Designing a minibinder for an ankyrin repeat protein

The target is an ankyrin repeat protein from Candidatus Anoxychlamydiales bacterium.

Target sequence: MSAISSPQSIEKKGLEQAGPIKEFTKLLDSLISDVYNKAEFQKLKSLYNSLPPDLKTKFITHKSKSNDTILHFAAHAKDSIFIDSILRTLPEFEREKCILSSNGYVTPFNIATLTYQDKKAIGNVMLRTLSPYEISGIESNPKNYGWNLDDINPGVYDYAPPILKCPDAYKC

Starting binder: NMRRAIKKVQEKVQEFAEREESGDDDEDDEETMEEIAEVMNKISELVRESKDPEEKKELKKMFEILLDLLFMVRRRAN

Predicted complex (target, then binder):
């Protein structure tokens, strides 16, 4: 009489783990068609929040077909609490990398600093998770990021190097 | 001057919005995305150059409109 441990149970676990990544990608892809779809964004947030911390890091860096990340949509939604939660899940240097992750057209930081915010400085929500050194690095390369210094705490200006014009980005 | 540059951007933004509202699906979506992105880059430059908070506010509103249009066109292209 052969002992049957259920390989079906193991396969279902594998499918369940693959399922959340596949569902996350599907939700991420669907949000490009309506970035203000609150119901779809809430589903994405709920799925992300249900993940163990180790998987959250993987999902934060995951890109849709169009290279959008969850942080692109969180910035679009102007969800400062969720942005803070996402970034604080990451080690410090990974935070800068995520806020500067381009989808080919814009970064989450571009969205945060170049869209209209009546009373919230969403760019400041991102920057407060970074060291003054990392902020200085962002300021030193303004051509690719669209950074708006007026949205930053005035004290940060004291540590920022001057922005240097470069007539040819390759030669800088 | 800055005011003239803002007006040119406003006209481009209106053209893209009207194009999208017309529902003409025969347009080259990749070319449209590139044109929108070019204007978004120009807005980013103007925001950095402006010293007037009201100009920045106006520019950022236009950037947001273009961002929305870019995402809509990108959906069609995908």
């Amino acid at each position: 009489m052969s002992a049957i441990s259920s390989p079906q149970s193991i396969e279902k676990k594998g499918l369940e783990q693959a399922g959340p990544i596949k569902e996350f990608t599907k939700l991420l892809d669907s949000l490009i068609s309506d970035v203000y779809n609150k119901a779809e964004f809430q589903k994405l947030k709920s799925l992300y929040n249900s993940l163990p911390p180790d998987l959250k890091t993987k999902f934060i860096t995951h890109k849709s077909k169009s290279n959008d990340t969850i942080l692109h949509f969180a910035a679009h939604a102007k969800d400062s609490i969720f942005i803070d939660s996402i970034l604080r899940t990451l080690p410090e240097f990974e935070r800068e990398k995520c806020i500067l992750s381009s989808n080919g057209y814009v970064t989450p930081f571009n969205i945060a600093t170049l869209t209209y915010q009546d009373k919230k400085a969403i760019g400041n929500v991102m920057l407060r998770t970074l060291s003054p050194y990392e902020i200085s690095g962002i300021e030193s390369n303004p051509k690719n990021y669209g950074w708006n210094l007026d949205d930053i705490n005035p004290g940060v200006y004291d540590y920022a190097p001057p922005i240097l014009k470069c007539p040819d980005a390759y030669k800088c | 001057n800055m005011r003239r540059a803002i007006k040119k951007v406003q006209e481009k933004v209106q053209e893209f919005a009207e194009r999208e509202e017309s529902g003409d699906d025969d347009e080259d979506d990749e070319e449209t995305m590139e044109e929108i992105a070019e204007v978004m880059n120009k807005i980013s430059e103007l925001v950095r150059e402006s010293k007037d908070p009201e100009e920045k506010k106006e520019l950022k509103k236009m950037f947001e409109i273009l961002l929305d249009l870019l995402f809509m066109v990108r959906r069609r292209a995908n």

All structures and binding outcomes here are computed, and experiments might show something different.

How is a candidate with Pro53Lys, in the binder's third helix, expected to compare with the starting design? It is likely comparable. Neither proline nor lysine keeps a steady contact with the target, which probably explains why the added charge matters so little. The starting binder remains the working design.

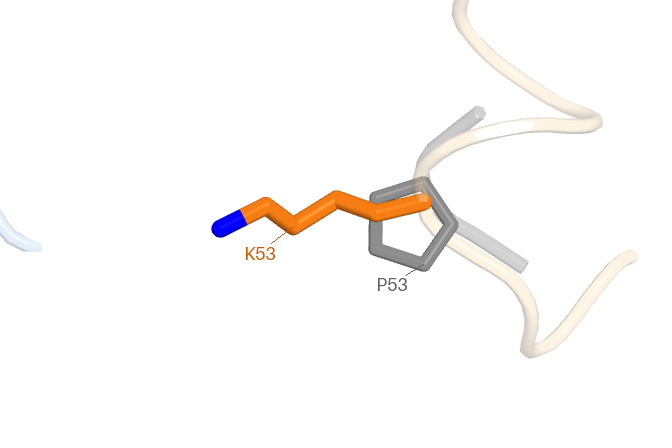
Pro53Lys, with no target residue near enough to draw; close-ups show old side chains in gray, new ones in orange and target residues in blue. Throughout, dashed lines are the polar contacts of just the one model drawn; some don't hold up in repeat predictions, and the text doesn't count them.

Does Leu70Thr with Arg74Val make a better binder, a worse one or an equivalent one? A far worse one, by prediction, with no reliable bound structure. In the working design both third-helix residues rest against the target's Tyr105. Arg74 also touches the target's Ile32, hydrogen bonds to its Ser66 and forms a salt bridge with its Asp68. Valine cannot supply those polar bonds and threonine offers less greasy surface than leucine, so either mutation could be responsible.

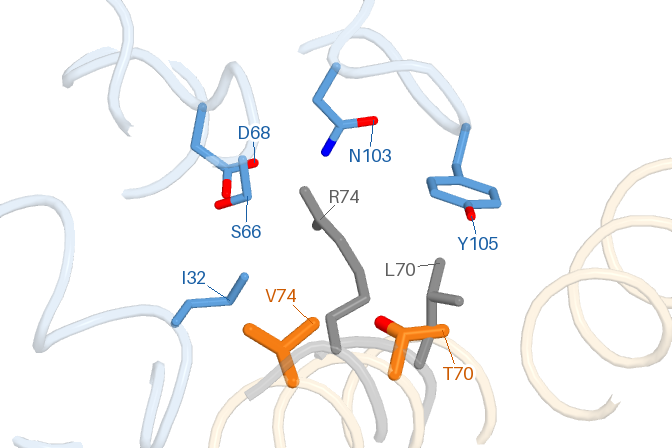
Leu70Thr and Arg74Val overlaid on the earlier pose, near the target's Ile32, Ser66, Asp68 and Tyr105.

Suppose we swap in Phe63Lys and Asp68His, both in the third helix: is that an upgrade? No, it is a large predicted downgrade, and the binder's placement becomes uncertain. Phe63 normally lies against the target's Leu114 and Thr115, while the binder's Asp68 hydrogen bonds to the target's Tyr36. A charge on a largely nonpolar patch may be costly, as may disturbing that bond, but the pair cannot tell us which matters more.

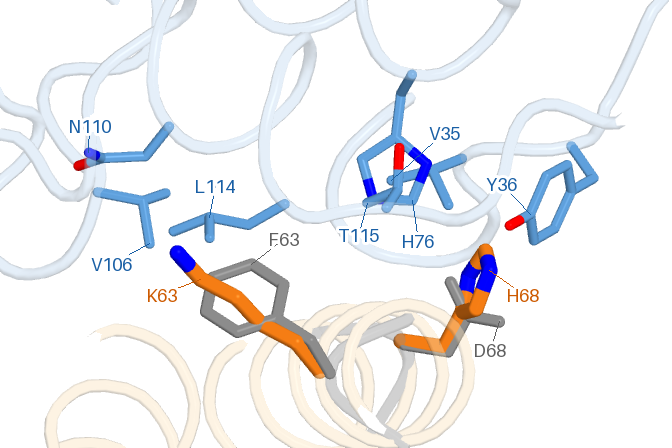
Phe63Lys and Asp68His overlaid on the earlier pose, with the target's Tyr36, Leu114 and Thr115.

Is a candidate with Phe63Tyr and Leu67Ala going to bind worse? Yes, it is predicted to be much worse, with no dependable pose. Leu67, one turn along from Phe63, nestles against the target's His76, Val106 and Ile111. Alanine could leave a gap there, while tyrosine brings a hydroxyl that may lack a partner near the target's Leu114. Again the effects are entangled.

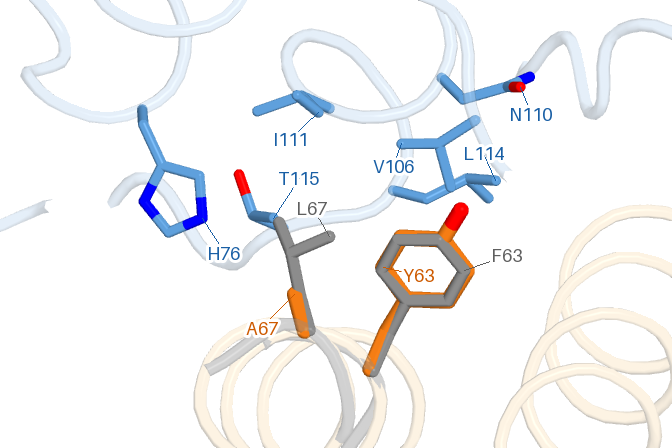
Phe63Tyr and Leu67Ala overlaid on the earlier pose, among the target's His76, Val106, Ile111 and Leu114.

Does Met33Trp, in the binder's second helix, reduce affinity? Yes, the predicted drop is large, and no trustworthy complex emerges. Methionine lays a slim, flexible chain against the target's Tyr105. Tryptophan's rigid double ring may be too bulky to take its place.

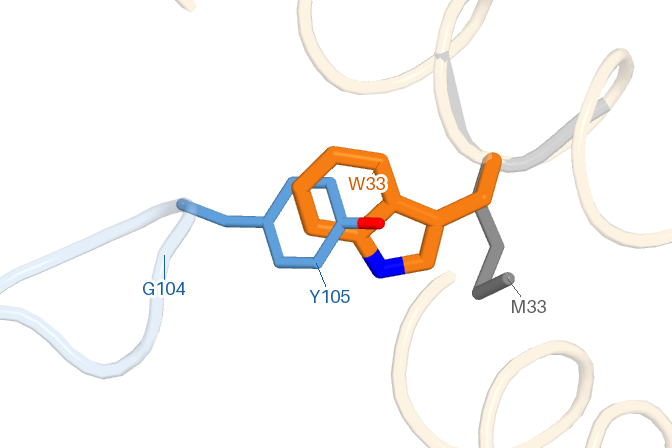
Met33Trp overlaid on the earlier pose, beside the target's Gly104 and Tyr105.

What should we expect from Ser44Ala, farther along the second helix? Binding is likely comparable to that of the working design. The pose shifts, but alanine touches the target's Leu114 just as serine does, suggesting that either small side chain fits. The mutation is not kept.

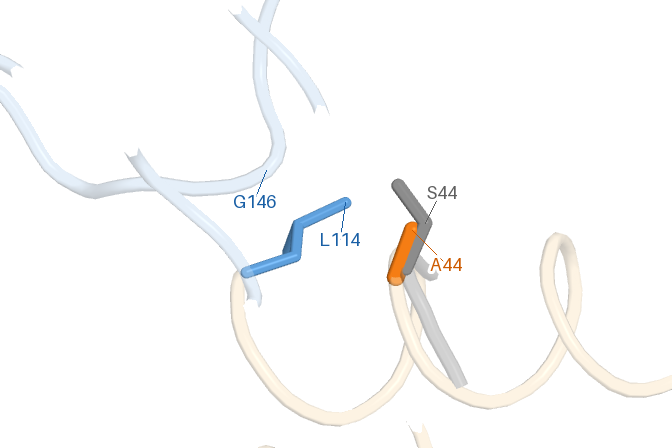
Ser44Ala near the target's Leu114 and Gly146.

Is Glu64Tyr, in the third helix, better, worse or equivalent? It is computed to be far worse, and the binder finds no convincing position. Glu64 forms a salt bridge with the target's Lys78 and leans on its Thr115. A large, uncharged ring may fit poorly where an acidic side chain sits, although without a pose that remains an inference.

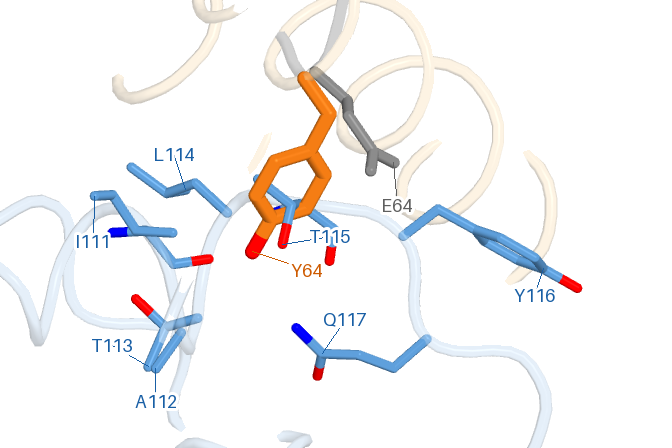
Glu64Tyr overlaid on the earlier pose, alongside the target's Leu114, Thr115 and Tyr116.

Would swapping in Met33Phe be an upgrade? No, the prediction is a steep downgrade, without a credible binding arrangement. One might picture phenylalanine stacking on the target's Tyr105, where methionine rests, yet it fares as tryptophan does. Together these candidates suggest that the position needs a flexible chain more than an aromatic ring.

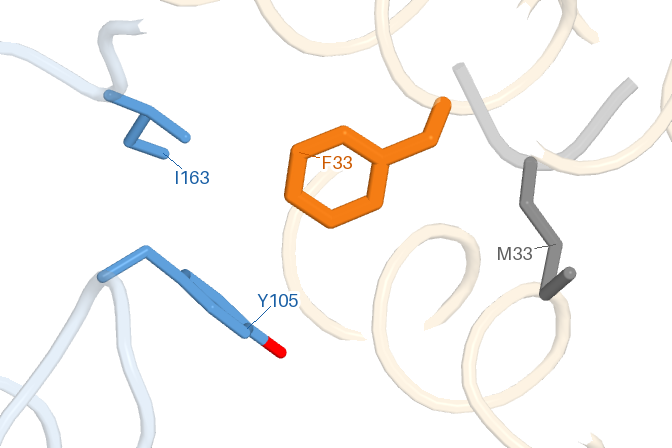
Met33Phe with the target's Tyr105 and Ile163.

Will Lys56Arg, early in the third helix, make binding worse? No, it is predicted to make it better. Lysine only grazes the target's Asn148, whereas arginine settles against Asn148 and Asp151 and forms a salt bridge with the latter. Both are positive, so arginine's longer reach and broad charged tip are the likely advantage.

The second helix also engages this target loop: the binder's Ser44 now hydrogen bonds to the backbone of the target's Gly146, and the backbones of the binder's Val47 and Arg48 bond to Asn148. The binder's Ala37 loses touch with the target's Tyr105. This candidate becomes the working design, and Lys56Arg is carried forward.

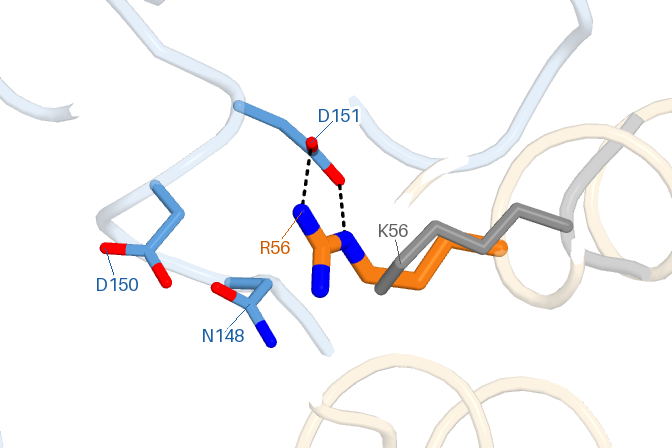
Lys56Arg with the target's Asn148, Asp150 and Asp151.

Does Lys61Leu, also in the third helix, lower affinity? No, predicted affinity stays about the same. Both side chains lie against the target's Tyr116, which suggests that this contact uses lysine's carbon chain more than its charge. The working design keeps lysine.

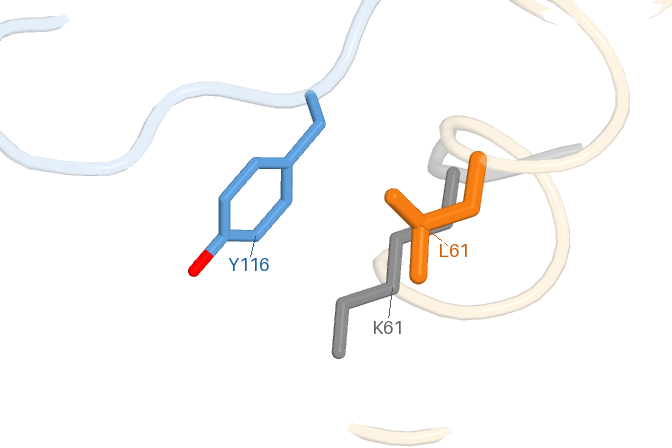
Lys61Leu beside the target's Tyr116.

How is Asp68Leu with Arg74Leu likely to fare? Predicted binding is severely impaired, with no well-defined pose. Leucine can replace neither the hydrogen bond from the binder's Asp68 to the target's Tyr36 nor the bonds from Arg74 to the target's Ser66 and Asp68. Losing these polar links is a plausible cause, though we cannot apportion it between the mutations.

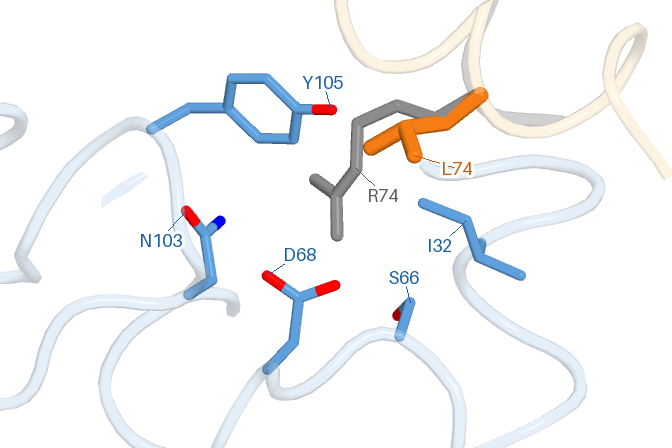
Arg74Leu overlaid on the earlier pose, facing the target's Ser66, Asp68 and Tyr105.

Is the candidate with Leu70Glu and Arg74Tyr a better, worse or equivalent binder? It is modelled as far worse, and where it would sit is unclear. Glutamate puts a charge where leucine covers the target's Tyr105, and tyrosine cannot reproduce arginine's salt bridge to the target's Asp68. Each replacement of Arg74 so far accompanies a large predicted loss, but always with another mutation, so its importance is suggested rather than isolated.

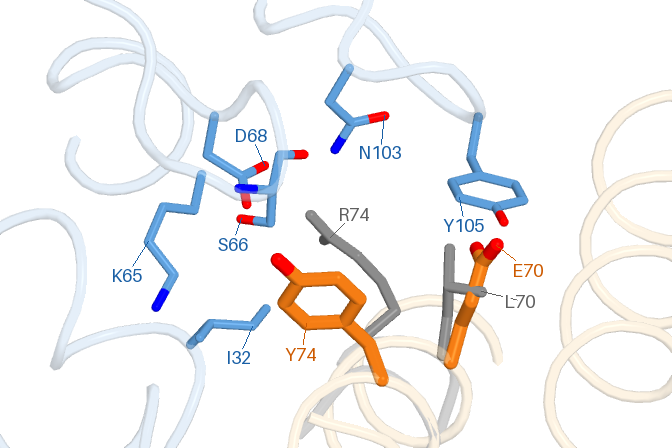
Leu70Glu and Arg74Tyr overlaid on the earlier pose, near the target's Ser66, Asp68 and Tyr105.

Suppose we try Asn78Ser at the binder's C-terminus: is that an upgrade? No, the prediction is more of a wash. Asparagine only brushes the target's Ile32 and Ser66, and serine makes no lasting contact, so there seems little to lose. The working design is unchanged.

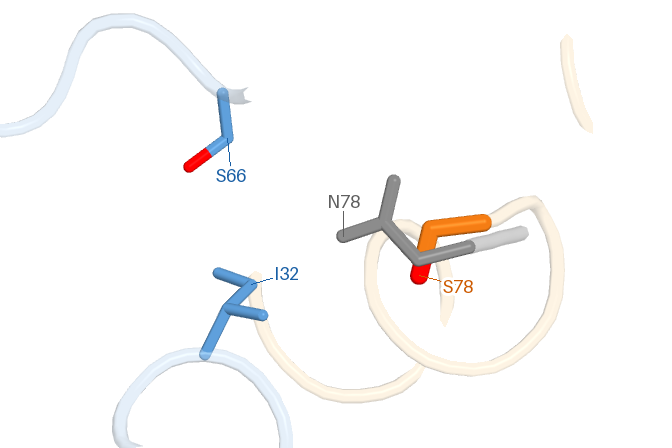
Asn78Ser near the target's Ile32 and Ser66.

Is the Leu67Trp candidate going to bind worse? Yes, it is expected to, although it still adopts a bound pose. Tryptophan keeps leucine's contacts with the target's His76, Val106 and Ile111 and adds a hydrogen bond to His76. The binder's Ala37 also regains the target's Tyr105, and its Phe71 reaches the target's Phe73. These gains do not explain the decline. Perhaps leucine simply matches the space better, and it stays.

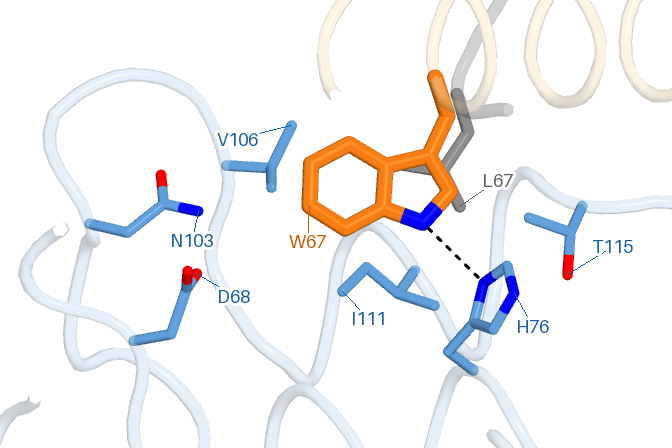
Leu67Trp among the target's His76, Val106 and Ile111.

Do Glu64Asp and Phe71Tyr, together in the third helix, reduce affinity? No, they are predicted to raise it. The shorter Asp64 gives up the salt bridge to the target's Lys78, stays against Thr115, and now touches Tyr116 and hydrogen bonds to its backbone. Tyr71 preserves phenylalanine's contacts with the target's Ile32, Val35 and His76, while adding hydrogen bonds to the target's Asp68, His76 and Asn103. A hydroxyl plausibly suits this site because polar partners border the nonpolar surface.

Elsewhere, the binder's Met40 meets the target's Val106, and its Arg75 bonds to the backbone of the target's Ile32. Neither mutation can take the credit alone, and both join Lys56Arg in the working design.

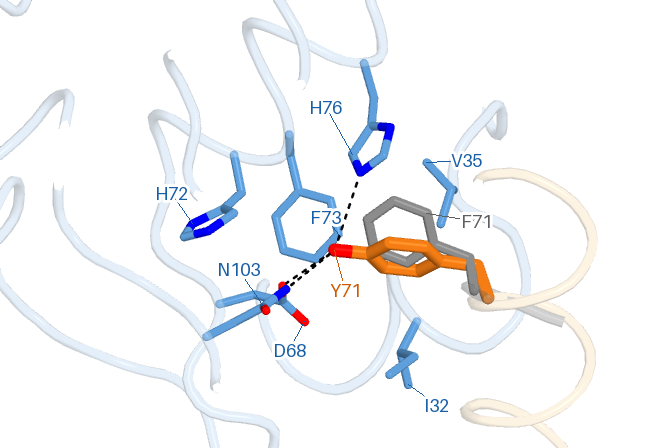
Phe71Tyr with the target's Ile32, Val35, Asp68, His76 and Asn103.

What is the expected outcome of Val47Phe with Leu67Met? Binding is likely to be heavily impaired, and no reliable pose is found. Val47, in the second helix, touches the target's Leu114 and bonds through its backbone to Asn148, an arrangement that a bulky ring might disrupt. Methionine may also fit the target's His76, Val106 and Ile111 less neatly than leucine does. Either could account for the loss, and neither is kept.

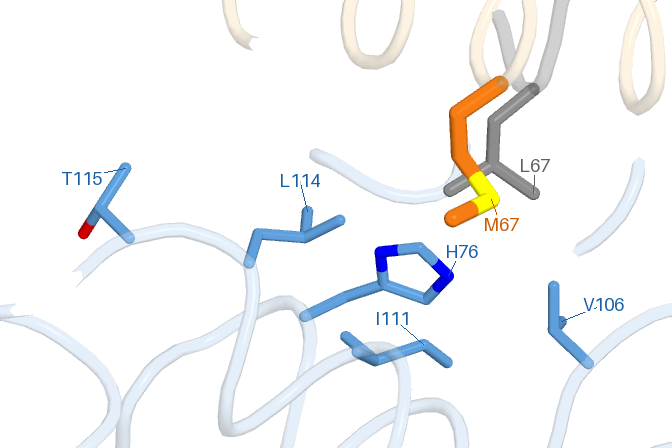
Leu67Met overlaid on the earlier pose, among the target's His76, Val106 and Ile111.

The best design overall therefore carries Lys56Arg, Glu64Asp and Phe71Tyr. It is predicted to bind far better than the starting binder, with a confidently modelled interface.

Final binder: NMRRAIKKVQEKVQEFAEREESGDDDEDDEETMEEIAEVMNKISELVRESKDPEERKELKKMFDILLDLLYMVRRRAN

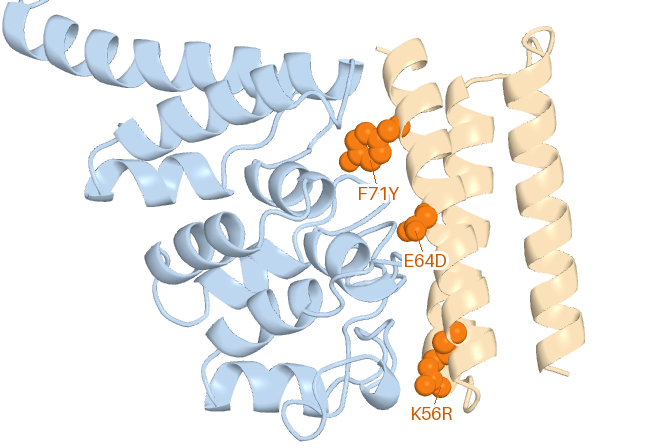
The final complex, with the target in pale blue, the binder in pale orange and the side chains that differ from the start as orange spheres.

So what does this target want from a binder? The predictions favor a nonpolar center built mainly on the third helix: Phe63 against the target's Leu114 and Thr115, Leu67 against its His76, Val106 and Ile111, and Leu70 against its Tyr105. The second helix supports this with flexible Met33, also on Tyr105, and compact Val47 on Leu114.

Around that center, the predictions favor polar side chains that reach specific partners. The binder's Arg56 pairs with the target's Asp150 and Asp151 in the final model, and Asp64 bonds to the backbone of the target's Tyr116. Tyr71 and Arg74 both engage the target's Asp68, while the binder's own Asp68 bonds to the target's Tyr36. Of these choices, only Arg56 is supported by a mutation made alone.

The predictions argue against aromatic rings at binder position 33, tyrosine at 64 and tryptophan at 67. Less certainly, because the evidence comes from paired mutations, they discourage charges at 63 and 70, bulk at 47, and giving up the binder's Asp68 or Arg74. Positions 44, 53, 61 and 78 tolerate the substitutions tried, with no clear predicted gain.